# Reshaping a nanobody against a Vibrio protein kinase

The target is a non-specific serine/threonine protein kinase from Vibrio, or possibly one domain of it.

Target sequence: MGSDNAFSNSLSCPSRRAQTSEEDIFSKTNLNDEKLLQAFKAHGYTNLTRLSQRVFKAQHPSWGLVTIKYAQELKHRHFLKQEAEFLYSNTNTDSNKKDTWPNYCDYFSSHQNDCLVLSHLSGNTLLEIQNRSNINADMPSQWLSTLESAINRIHVLGYIHGDIKPSNIVLSPQGQAQLIDFGSITKIGTERSVLRFDSYTPRYSRHQSVTNKLDDWFALAVILEEQLDETDLPSRYQVLLKQHRQARYSASRVFPFNKSTIDLKS

Starting nanobody, numbered sequentially along the chain: QVKLEESGGGLVQAGGSLRLSCAASGRSISKYILGWFRQTPGKERELVAAINPGGDSTHYADSVKGRFTISRDNAKSTVYLQMNSLKPEDTAVYYCAAKGILLPERYWGPGTQVTVSS

Computed backbone of the complex, before any changes:
């Protein structure tokens, strides 16, 4: 799971994938893997393939092709349970709408691990796409609008995703954007100081004490700025980035002129 | 708008070397995949080499592997193609190309002629 907060850490991780970018972290197999695989098989999972540090791909007679995320440490189990609860409560029920995140399949514990089973999403993460030299690759024009729709759906439900970044966005073979890793899912308007564990990626964070819809939009704006020249960046994202940076500048210069507004809630 | 302009083409004997350069203007290319294509009359453009924005991932057509090297200098907004051990079948118009990873369009230079005599 590209689950971990610190980008330079251990995490590391396992979302989906062939072990190309994180091979060094996952190169060593040990006895814990053997016990986990036995537990997965006992629950009916076959054709097991590790995708990342805490993620397997598998087949199940009831669920078909699935992703199994697991956690042993208290912090990681906490985020896994948050993800499980959100996805369980917010199953894709409208068959006329394209899936924008995984469906919940199962949750179980075995050998001191919690395991979350989700429908498998085919495709590549934006992180994988960014690291390629494929100059001939097409980029379907609707990918951004489908991602914006997915974020809006989370916000309408009263939550923020909380960890929008390239490794958590999967482009389907048809170019639809899909969100993964709901471990940071949080109600809009939550004081971060009351969270038992706070999880965020510093590069994509507004560093605000209260959660806000702008947290997800700011993260997307940073992703776009990383990849697009200013002239290609839609103006709504340019404005958001400028307003955030201006607010931080004003706060840091509070002494000379007026009381400045610190970073604003949406 | 990215404007691309190739240079360094010309006539060379088989076994010789040429270095193509492509200068970009109009906007920064540091976020772009850059590449070289070539075209002979009556055929479609074919990919010769490509390099990602960071410079740490490259791709080469099988026909040029081991002989051609792509590189980039983001500070100079330039991509290079070092062509060694040239063969007559390398004769073509060589085009510089740029593509933003999240953008649908590729930008092209006007091309430079490379002619390899036997």
């Amino acid at each position: 799971m590209g689950s971990d907060n610190a980008f330079s850490n251990s995490l590391s991780c396992p979302s989906r994938r062939a072990q190309t970018s994180e091979e060094d972290i996952f190169s060593k197999t040990n006895l814990n893997d053997e016990k986990l695989l036995q537990a997965f098989k006992a629950h009916g999972y076959t054709n097991l393939t590790r995708l990342s540090q805490r993620v397997f791909k598998a087949q199940h007679p009831s669920w078909g092709l699935v992703t199994i995320k697991y956690a042993q440490e208290l912090k990681h189990r906490h985020f896994l349970k948050q993800e499980a609860e959100f996805l369980y409560s917010n199953t894709n029920t409208d068959s006329n709408k394209k899936d924008t995140w995984p469906n919940y399949c199962d949750y179980f514990s075995s050998h001191q691990n919690d395991c979350l089973v989700l429908s498998h999403l085919s495709g590549n993460t934006l992180l994988e796409i960014q690291n390629r030299s494929n100059i001939n690759a097409d980029m379907p024009s609707q990918w951004l609008s489908t991602l914006e729709s997915a974020i809006n759906r989370i916000h309408v439900l009263g939550y923020i995703h909380g960890d929008i970044k390239p490794s958590n966005i999967v482009l389907s073979p048809q170019g639809q954007a899909q969100l993964i890793d709901f471990g940071s899912i949080t109600k809009i308007g939550t004081e971060r100081s009351v969270l038992r564990f706070d999880s965020y990626t510093p590069r994509y964070s507004r560093h605000q004490s209260v959660t806000n819809k702008l947290d997800d939009w700011f993260a997307l704006a940073v992703i776009l700025e990383e990849q697009l020249d200013e002239t290609d960046l839609p103006s709504r994202y340019q404005v958001l980035l400028k307003q955030h940076r201006q607010a931080r500048y004003s706060a840091s210069r509070v002494f000379p002129f007026n009381k400045s507004t610190i970073d604003l809630k949406s | 708008q990215v404007k691309l302009e190739e240079s360094g083409g010309g006539l060379v004997q088989a076994g010789g070397s040429l270095r193509l350069s492509c200068a970009a203007s109009g906007r920064s290319i540091s976020k772009y995949i850059l590449g070289w294509f070539r075209q002979t009359p009556g055929k479609e453009r074919e990919l010769v080499a490509a390099i990602n924005p960071g410079g740490d991932s490259t791709h080469y057509a099988d026909s040029v592997k081991g002989r051609f090297t792509i590189s980039r200098d983001n500070a100079k907004s330039t991509v290079y193609l070092q062509m060694n051990s040239l063969k007559p079948e390398d004769t073509a118009v060589y085009y510089c190309a740029a593509k933003g990873i999240l953008l649908p369009e590729r930008y092209w230079g006007p091309g430079t002629q490379v002619t390899v005599s036997s």

The site has two parts. One runs from helical L126, I129, Q130 and N131 through a loop, R132 to M139, and on to W143. The other is a largely helical, acidic stretch from L224 to D232. The nanobody surrounds target I135 with I33, F37, L47, A50 and K99, while its R27, K31 and L103 meet the acidic stretch.

Every structure here is computed, and every outcome is inferred from those models without measurement. Each step alters the parent, the best design up to that point.

## R106Y

R106, in the nanobody's CDR3, hydrogen bonds to target N136. Tyrosine here is predicted to impair binding severely, and the variant cannot be placed reliably. A rigid, uncharged ring probably suits this polar loop less than a flexible, positive side chain does.

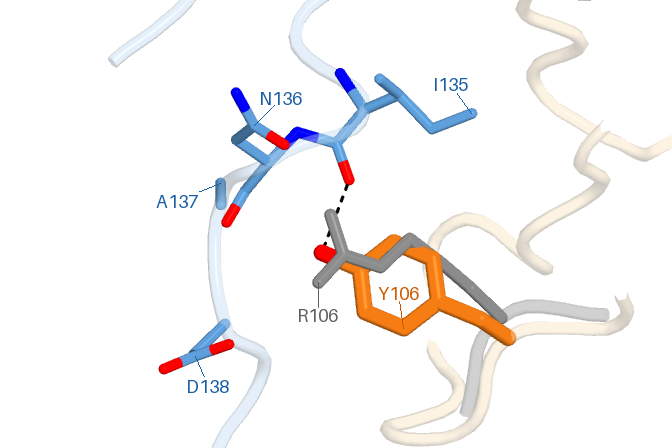
R106Y beside target I135, N136, A137 and D138, with the old side chain gray, the new one orange and target residues blue. In every panel, a dashed line is a polar contact in that particular model; the text counts only contacts that most of the models share.

## P104K

CDR3 residue P104 only grazes target M139. With lysine, predicted binding is essentially unchanged, so the parent stays. K104 makes the same marginal contact, suggesting that this position lies at the rim and does not need proline's rigidity.

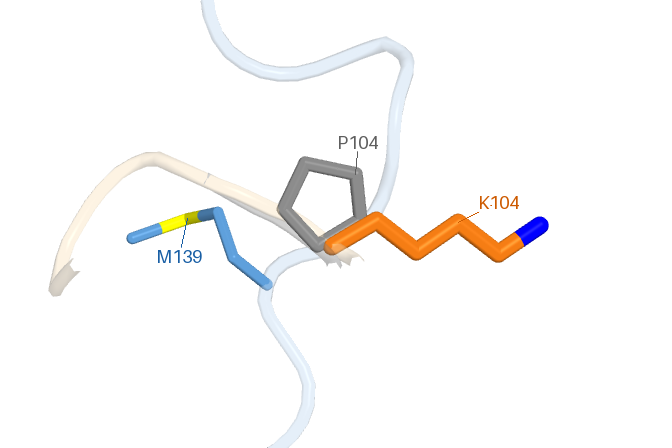
P104K with target M139.

## A50L

A50, in CDR2, rests against target I135. The leucine variant is expected to be a much weaker binder. No dependable binding mode emerges, most likely because the space around I135 is already filled and a larger side chain crowds it.

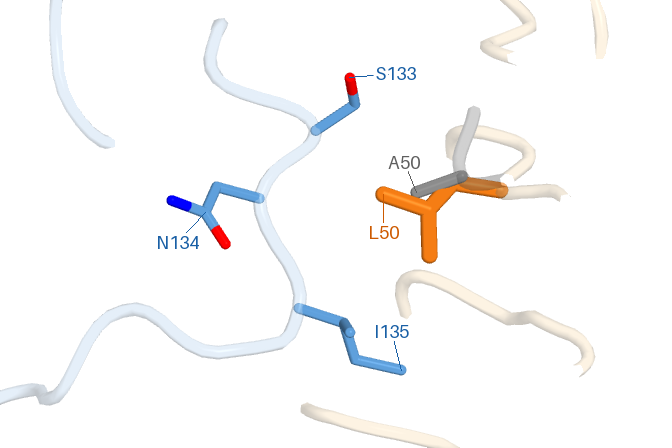
A50L near target S133, N134 and I135.

## G35L

G35, at the end of CDR1, makes only faint contact with target I135. With leucine, the modelled interface deteriorates sharply, and the nanobody's position becomes uncertain. Glycine may supply the room that I135 occupies.

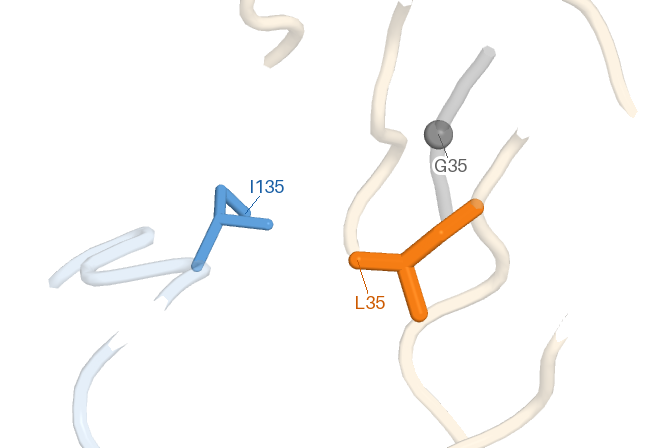
G35L with target I135.

## I33F

I33, in CDR1, lies against target S133 and I135. Phenylalanine is predicted to diminish binding greatly, leaving no trustworthy complex to inspect. Both residues are hydrophobic, so shape is the likely problem: a broad ring may not fit where isoleucine does.

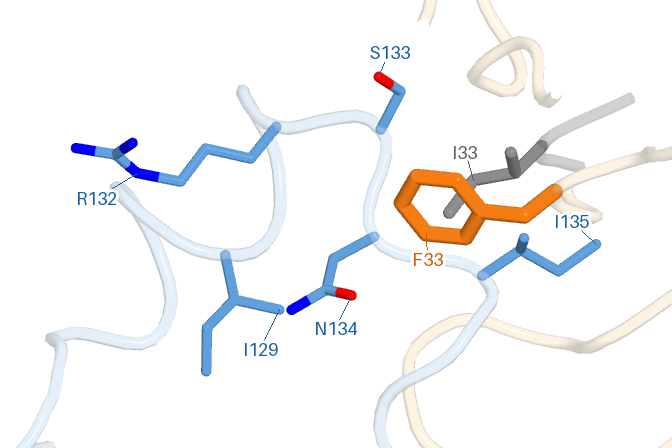
I33F among target I129, R132, S133, N134 and I135.

## K99S

K99, in CDR3, runs alongside target I135 and hydrogen bonds to the backbone of A137. Serine is predicted to impair binding, and its placement on the target is unreliable. It is presumably too short to replace either lysine's hydrocarbon stem or its distant amino group.

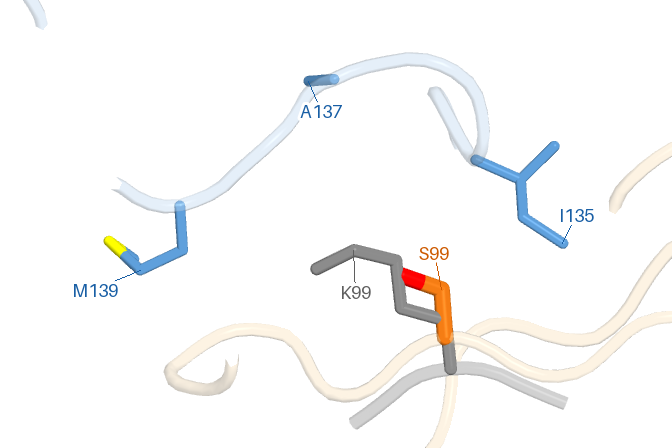
K99S with target I135, A137 and M139.

## G35S

Here the nanobody's G35, just brushing target I135, becomes a small polar residue. The result is expected to be a far weaker binder, with no settled orientation. Even serine may take too much space, or the backbone may need glycine's freedom.

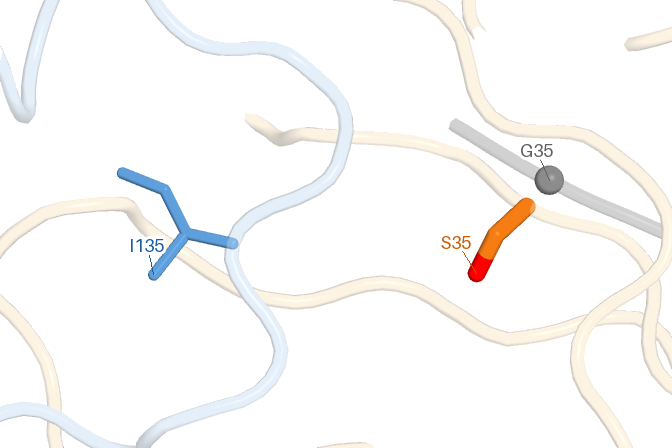
G35S beside target I135.

## L102P

L102, in CDR3, nestles against target M139, W143 and Q227. On changing it to proline, the modelled interface deteriorates badly and no convincing arrangement is found. Proline has less hydrophobic reach, lacks a backbone NH and constrains the loop, any of which could be responsible.

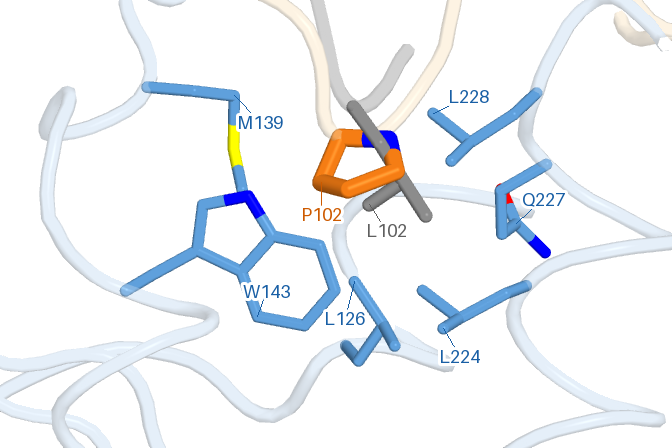
L102P amid target L126, M139, W143, L224, Q227 and L228.

## G35N

Asparagine brings an amide to the nanobody's position 35, where glycine lightly touches target I135. It is predicted to diminish binding drastically, again without a reliable complex. Since leucine, serine and asparagine all fare alike, the likely requirement is having no side chain at all.

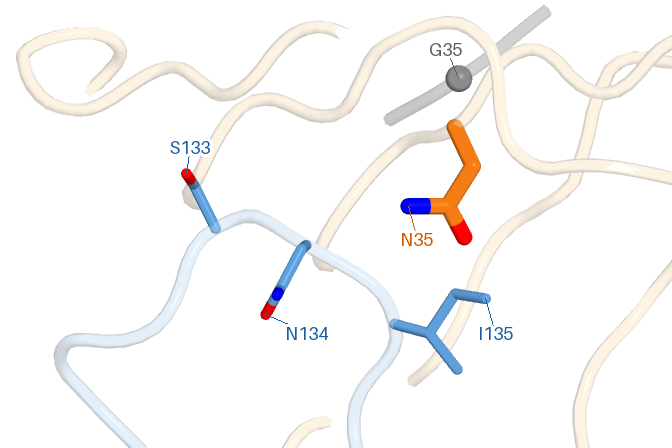
G35N near target S133, N134 and I135.

## P104R

The nanobody's P104, on the fringe of target M139, becomes arginine. The modelled interface holds about level, and the parent is kept. R104 reaches target S141, but the contact brings no evident benefit. As with lysine, a long charged side chain seems simply to be tolerated at this edge.

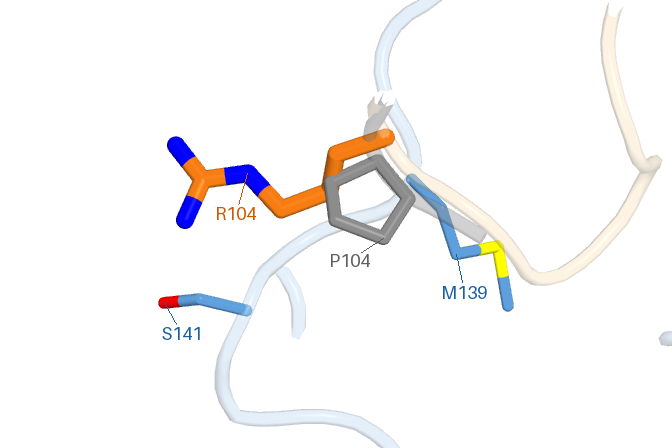
P104R with target M139 and S141.

## G100Q

G100, in CDR3, has no consistent contact with the target. Glutamine is predicted to improve binding, and this variant becomes the parent. Q100 leans on target L228 and hydrogen bonds to the D229 backbone and to D232. It appears to fill unused space, with a neutral amide well suited to donating hydrogen bonds to an acidic surface.

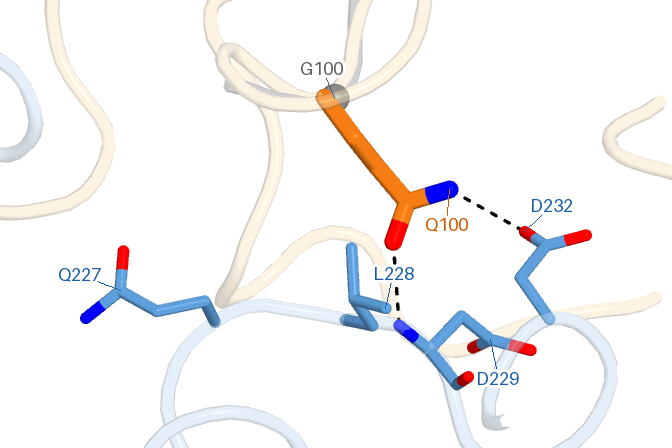
G100Q facing target Q227, L228, D229 and D232.

## L102I

In the parent carrying Q100, L102 contacts target L126, W143, Q227 and L228, and its backbone hydrogen bonds to W143. With isoleucine, the design is expected to be a weaker binder.

I102 keeps most of these interactions but touches M139 in place of L126. Elsewhere, the nanobody's N52 loses a hydrogen bond to the target's N131 backbone. Branching closer to the backbone may seat the side chain differently and nudge the whole nanobody.

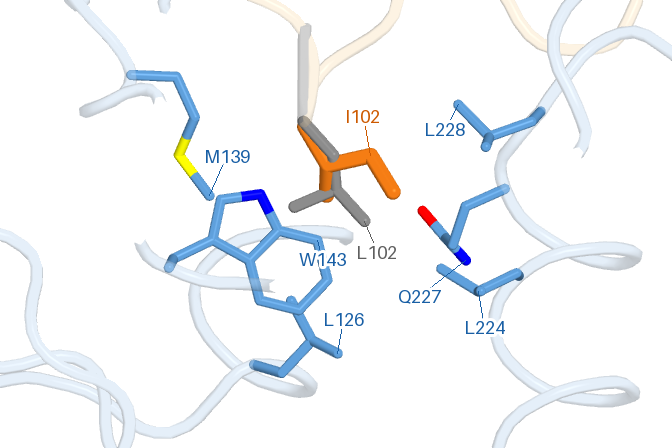
L102I surrounded by target L126, M139, W143, L224, Q227 and L228.

## Y32G

Y32, in CDR1, skims target D229 and D232. Removing its side chain is predicted to diminish binding. G32 makes no lasting contact, and the nanobody's Q100 rearranges, gaining a hydrogen bond to the D229 side chain but losing its hold on L228 and the D229 backbone. The tyrosine may therefore matter chiefly as a support for Q100.

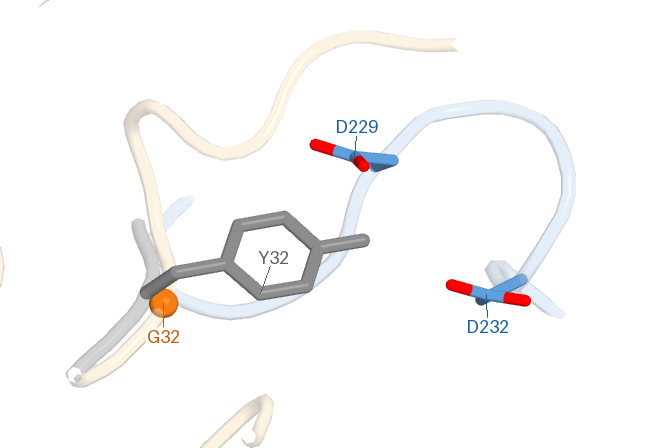
Y32G with target D229 and D232.

## S57D

S57, in CDR2, has glancing contact with target N131 and S133. Aspartate is predicted to boost binding, so it is carried forward alongside Q100.

D57 hydrogen bonds to both the backbone and the side chain of S133. A carboxylate is a good acceptor for an NH and a hydroxyl, and probably anchors this end of the loop. Other contacts adjust too: the nanobody's Y32 gains a hydrogen bond to D229, K99 forms a salt bridge with D138, and L102 meets M139, while R106 gives up its bond to the N136 side chain.

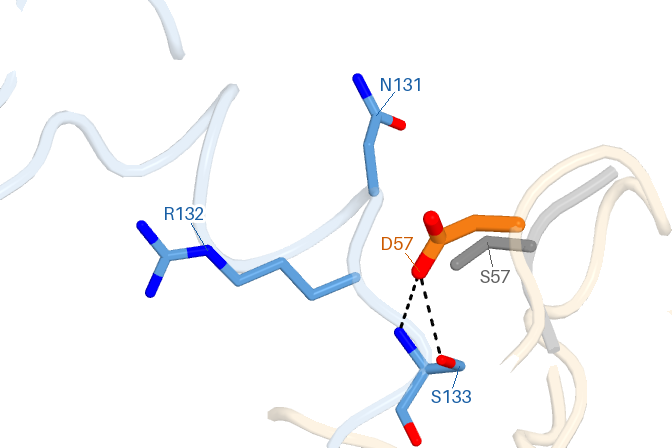
S57D beside target N131, R132 and S133.

## R106K

The nanobody's R106 now lies against target N136, hydrogen bonds to the backbone of I135 and N136, and pairs with D138. Lysine leaves predicted binding about where it was, and the parent stands.

K106 hydrogen bonds to N136, but neither it nor K99 forms a salt bridge with D138, so those bridges seem dispensable. Set beside the tyrosine result on the earlier parent, this suggests that a flexible, positive hydrogen bond donor is enough.

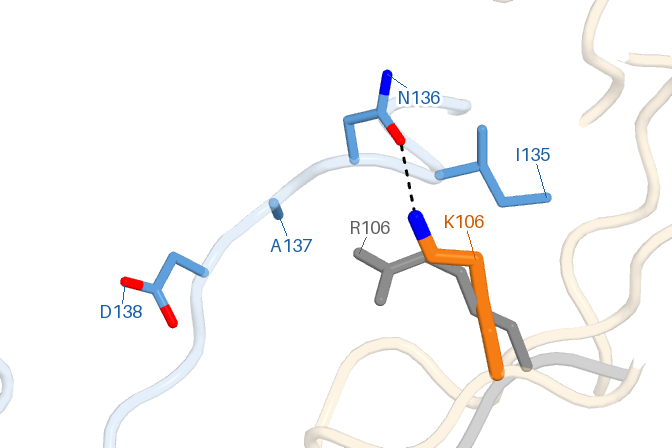
R106K with target I135, N136, A137 and D138.

## L102K

In the current parent, L102 sits against target M139, W143 and Q227. Lysine is predicted to impair binding heavily. The nanobody docks differently, and K102 retains only the contact with Q227. Burying a charge beside methionine and tryptophan is probably too costly. Together with proline and isoleucine, this points to a need for both leucine's hydrophobicity and its shape.

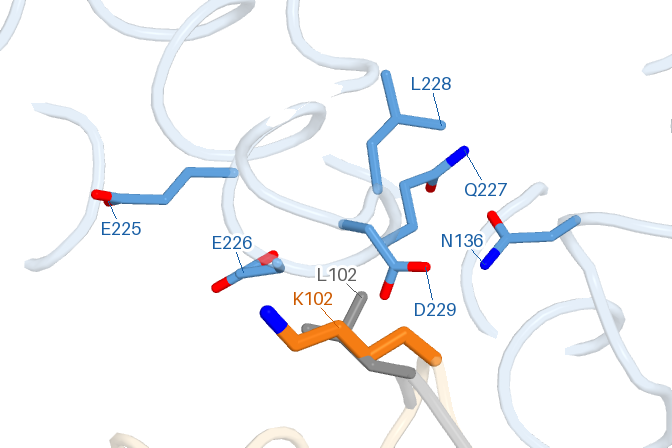
L102K with the parent overlaid on the variant's pose, showing target N136, E225, E226, Q227, L228 and D229.

## The resulting design

The best design overall is S57D+G100Q. It is expected to be a much stronger binder than the starting nanobody, although confidence in its modelled interface is only moderate.

Final sequence: QVKLEESGGGLVQAGGSLRLSCAASGRSISKYILGWFRQTPGKERELVAAINPGGDDTHYADSVKGRFTISRDNAKSTVYLQMNSLKPEDTAVYYCAAKQILLPERYWGPGTQVTVSS

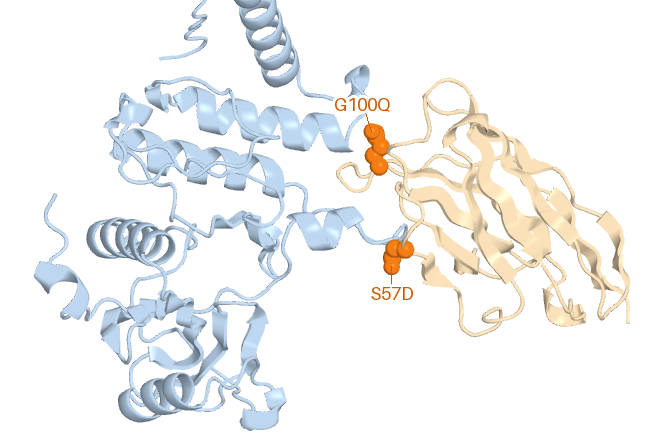
The whole final complex, with the target pale blue, the nanobody pale orange and the side chains that differ from the start as orange spheres.

## What this target wants

The predictions favor leaving the snug cradle around target I135 as it is: glycine at nanobody position 35, alanine at 50, isoleucine at 33 and a long lysine at 99. Added bulk at 33, 35 or 50 is to be avoided, as is shortening 99 to serine. At the patch formed by target M139, W143 and Q227, they favor leucine at 102 over proline, lysine or even isoleucine.

The predicted gains come from polar side chains at positions that previously made little or no contact. Glutamine at 100 engages target L228, D229 and D232, apparently supported by tyrosine at 32, and aspartate at 57 accepts hydrogen bonds from target S133. Near target N136, position 106 is best kept as arginine or lysine rather than tyrosine, while 104 takes proline, lysine or arginine about equally well. The nanobody's R27, K31 and L103 meet the acidic stretch, and F37 and L47 flank I135, but their importance remains untested.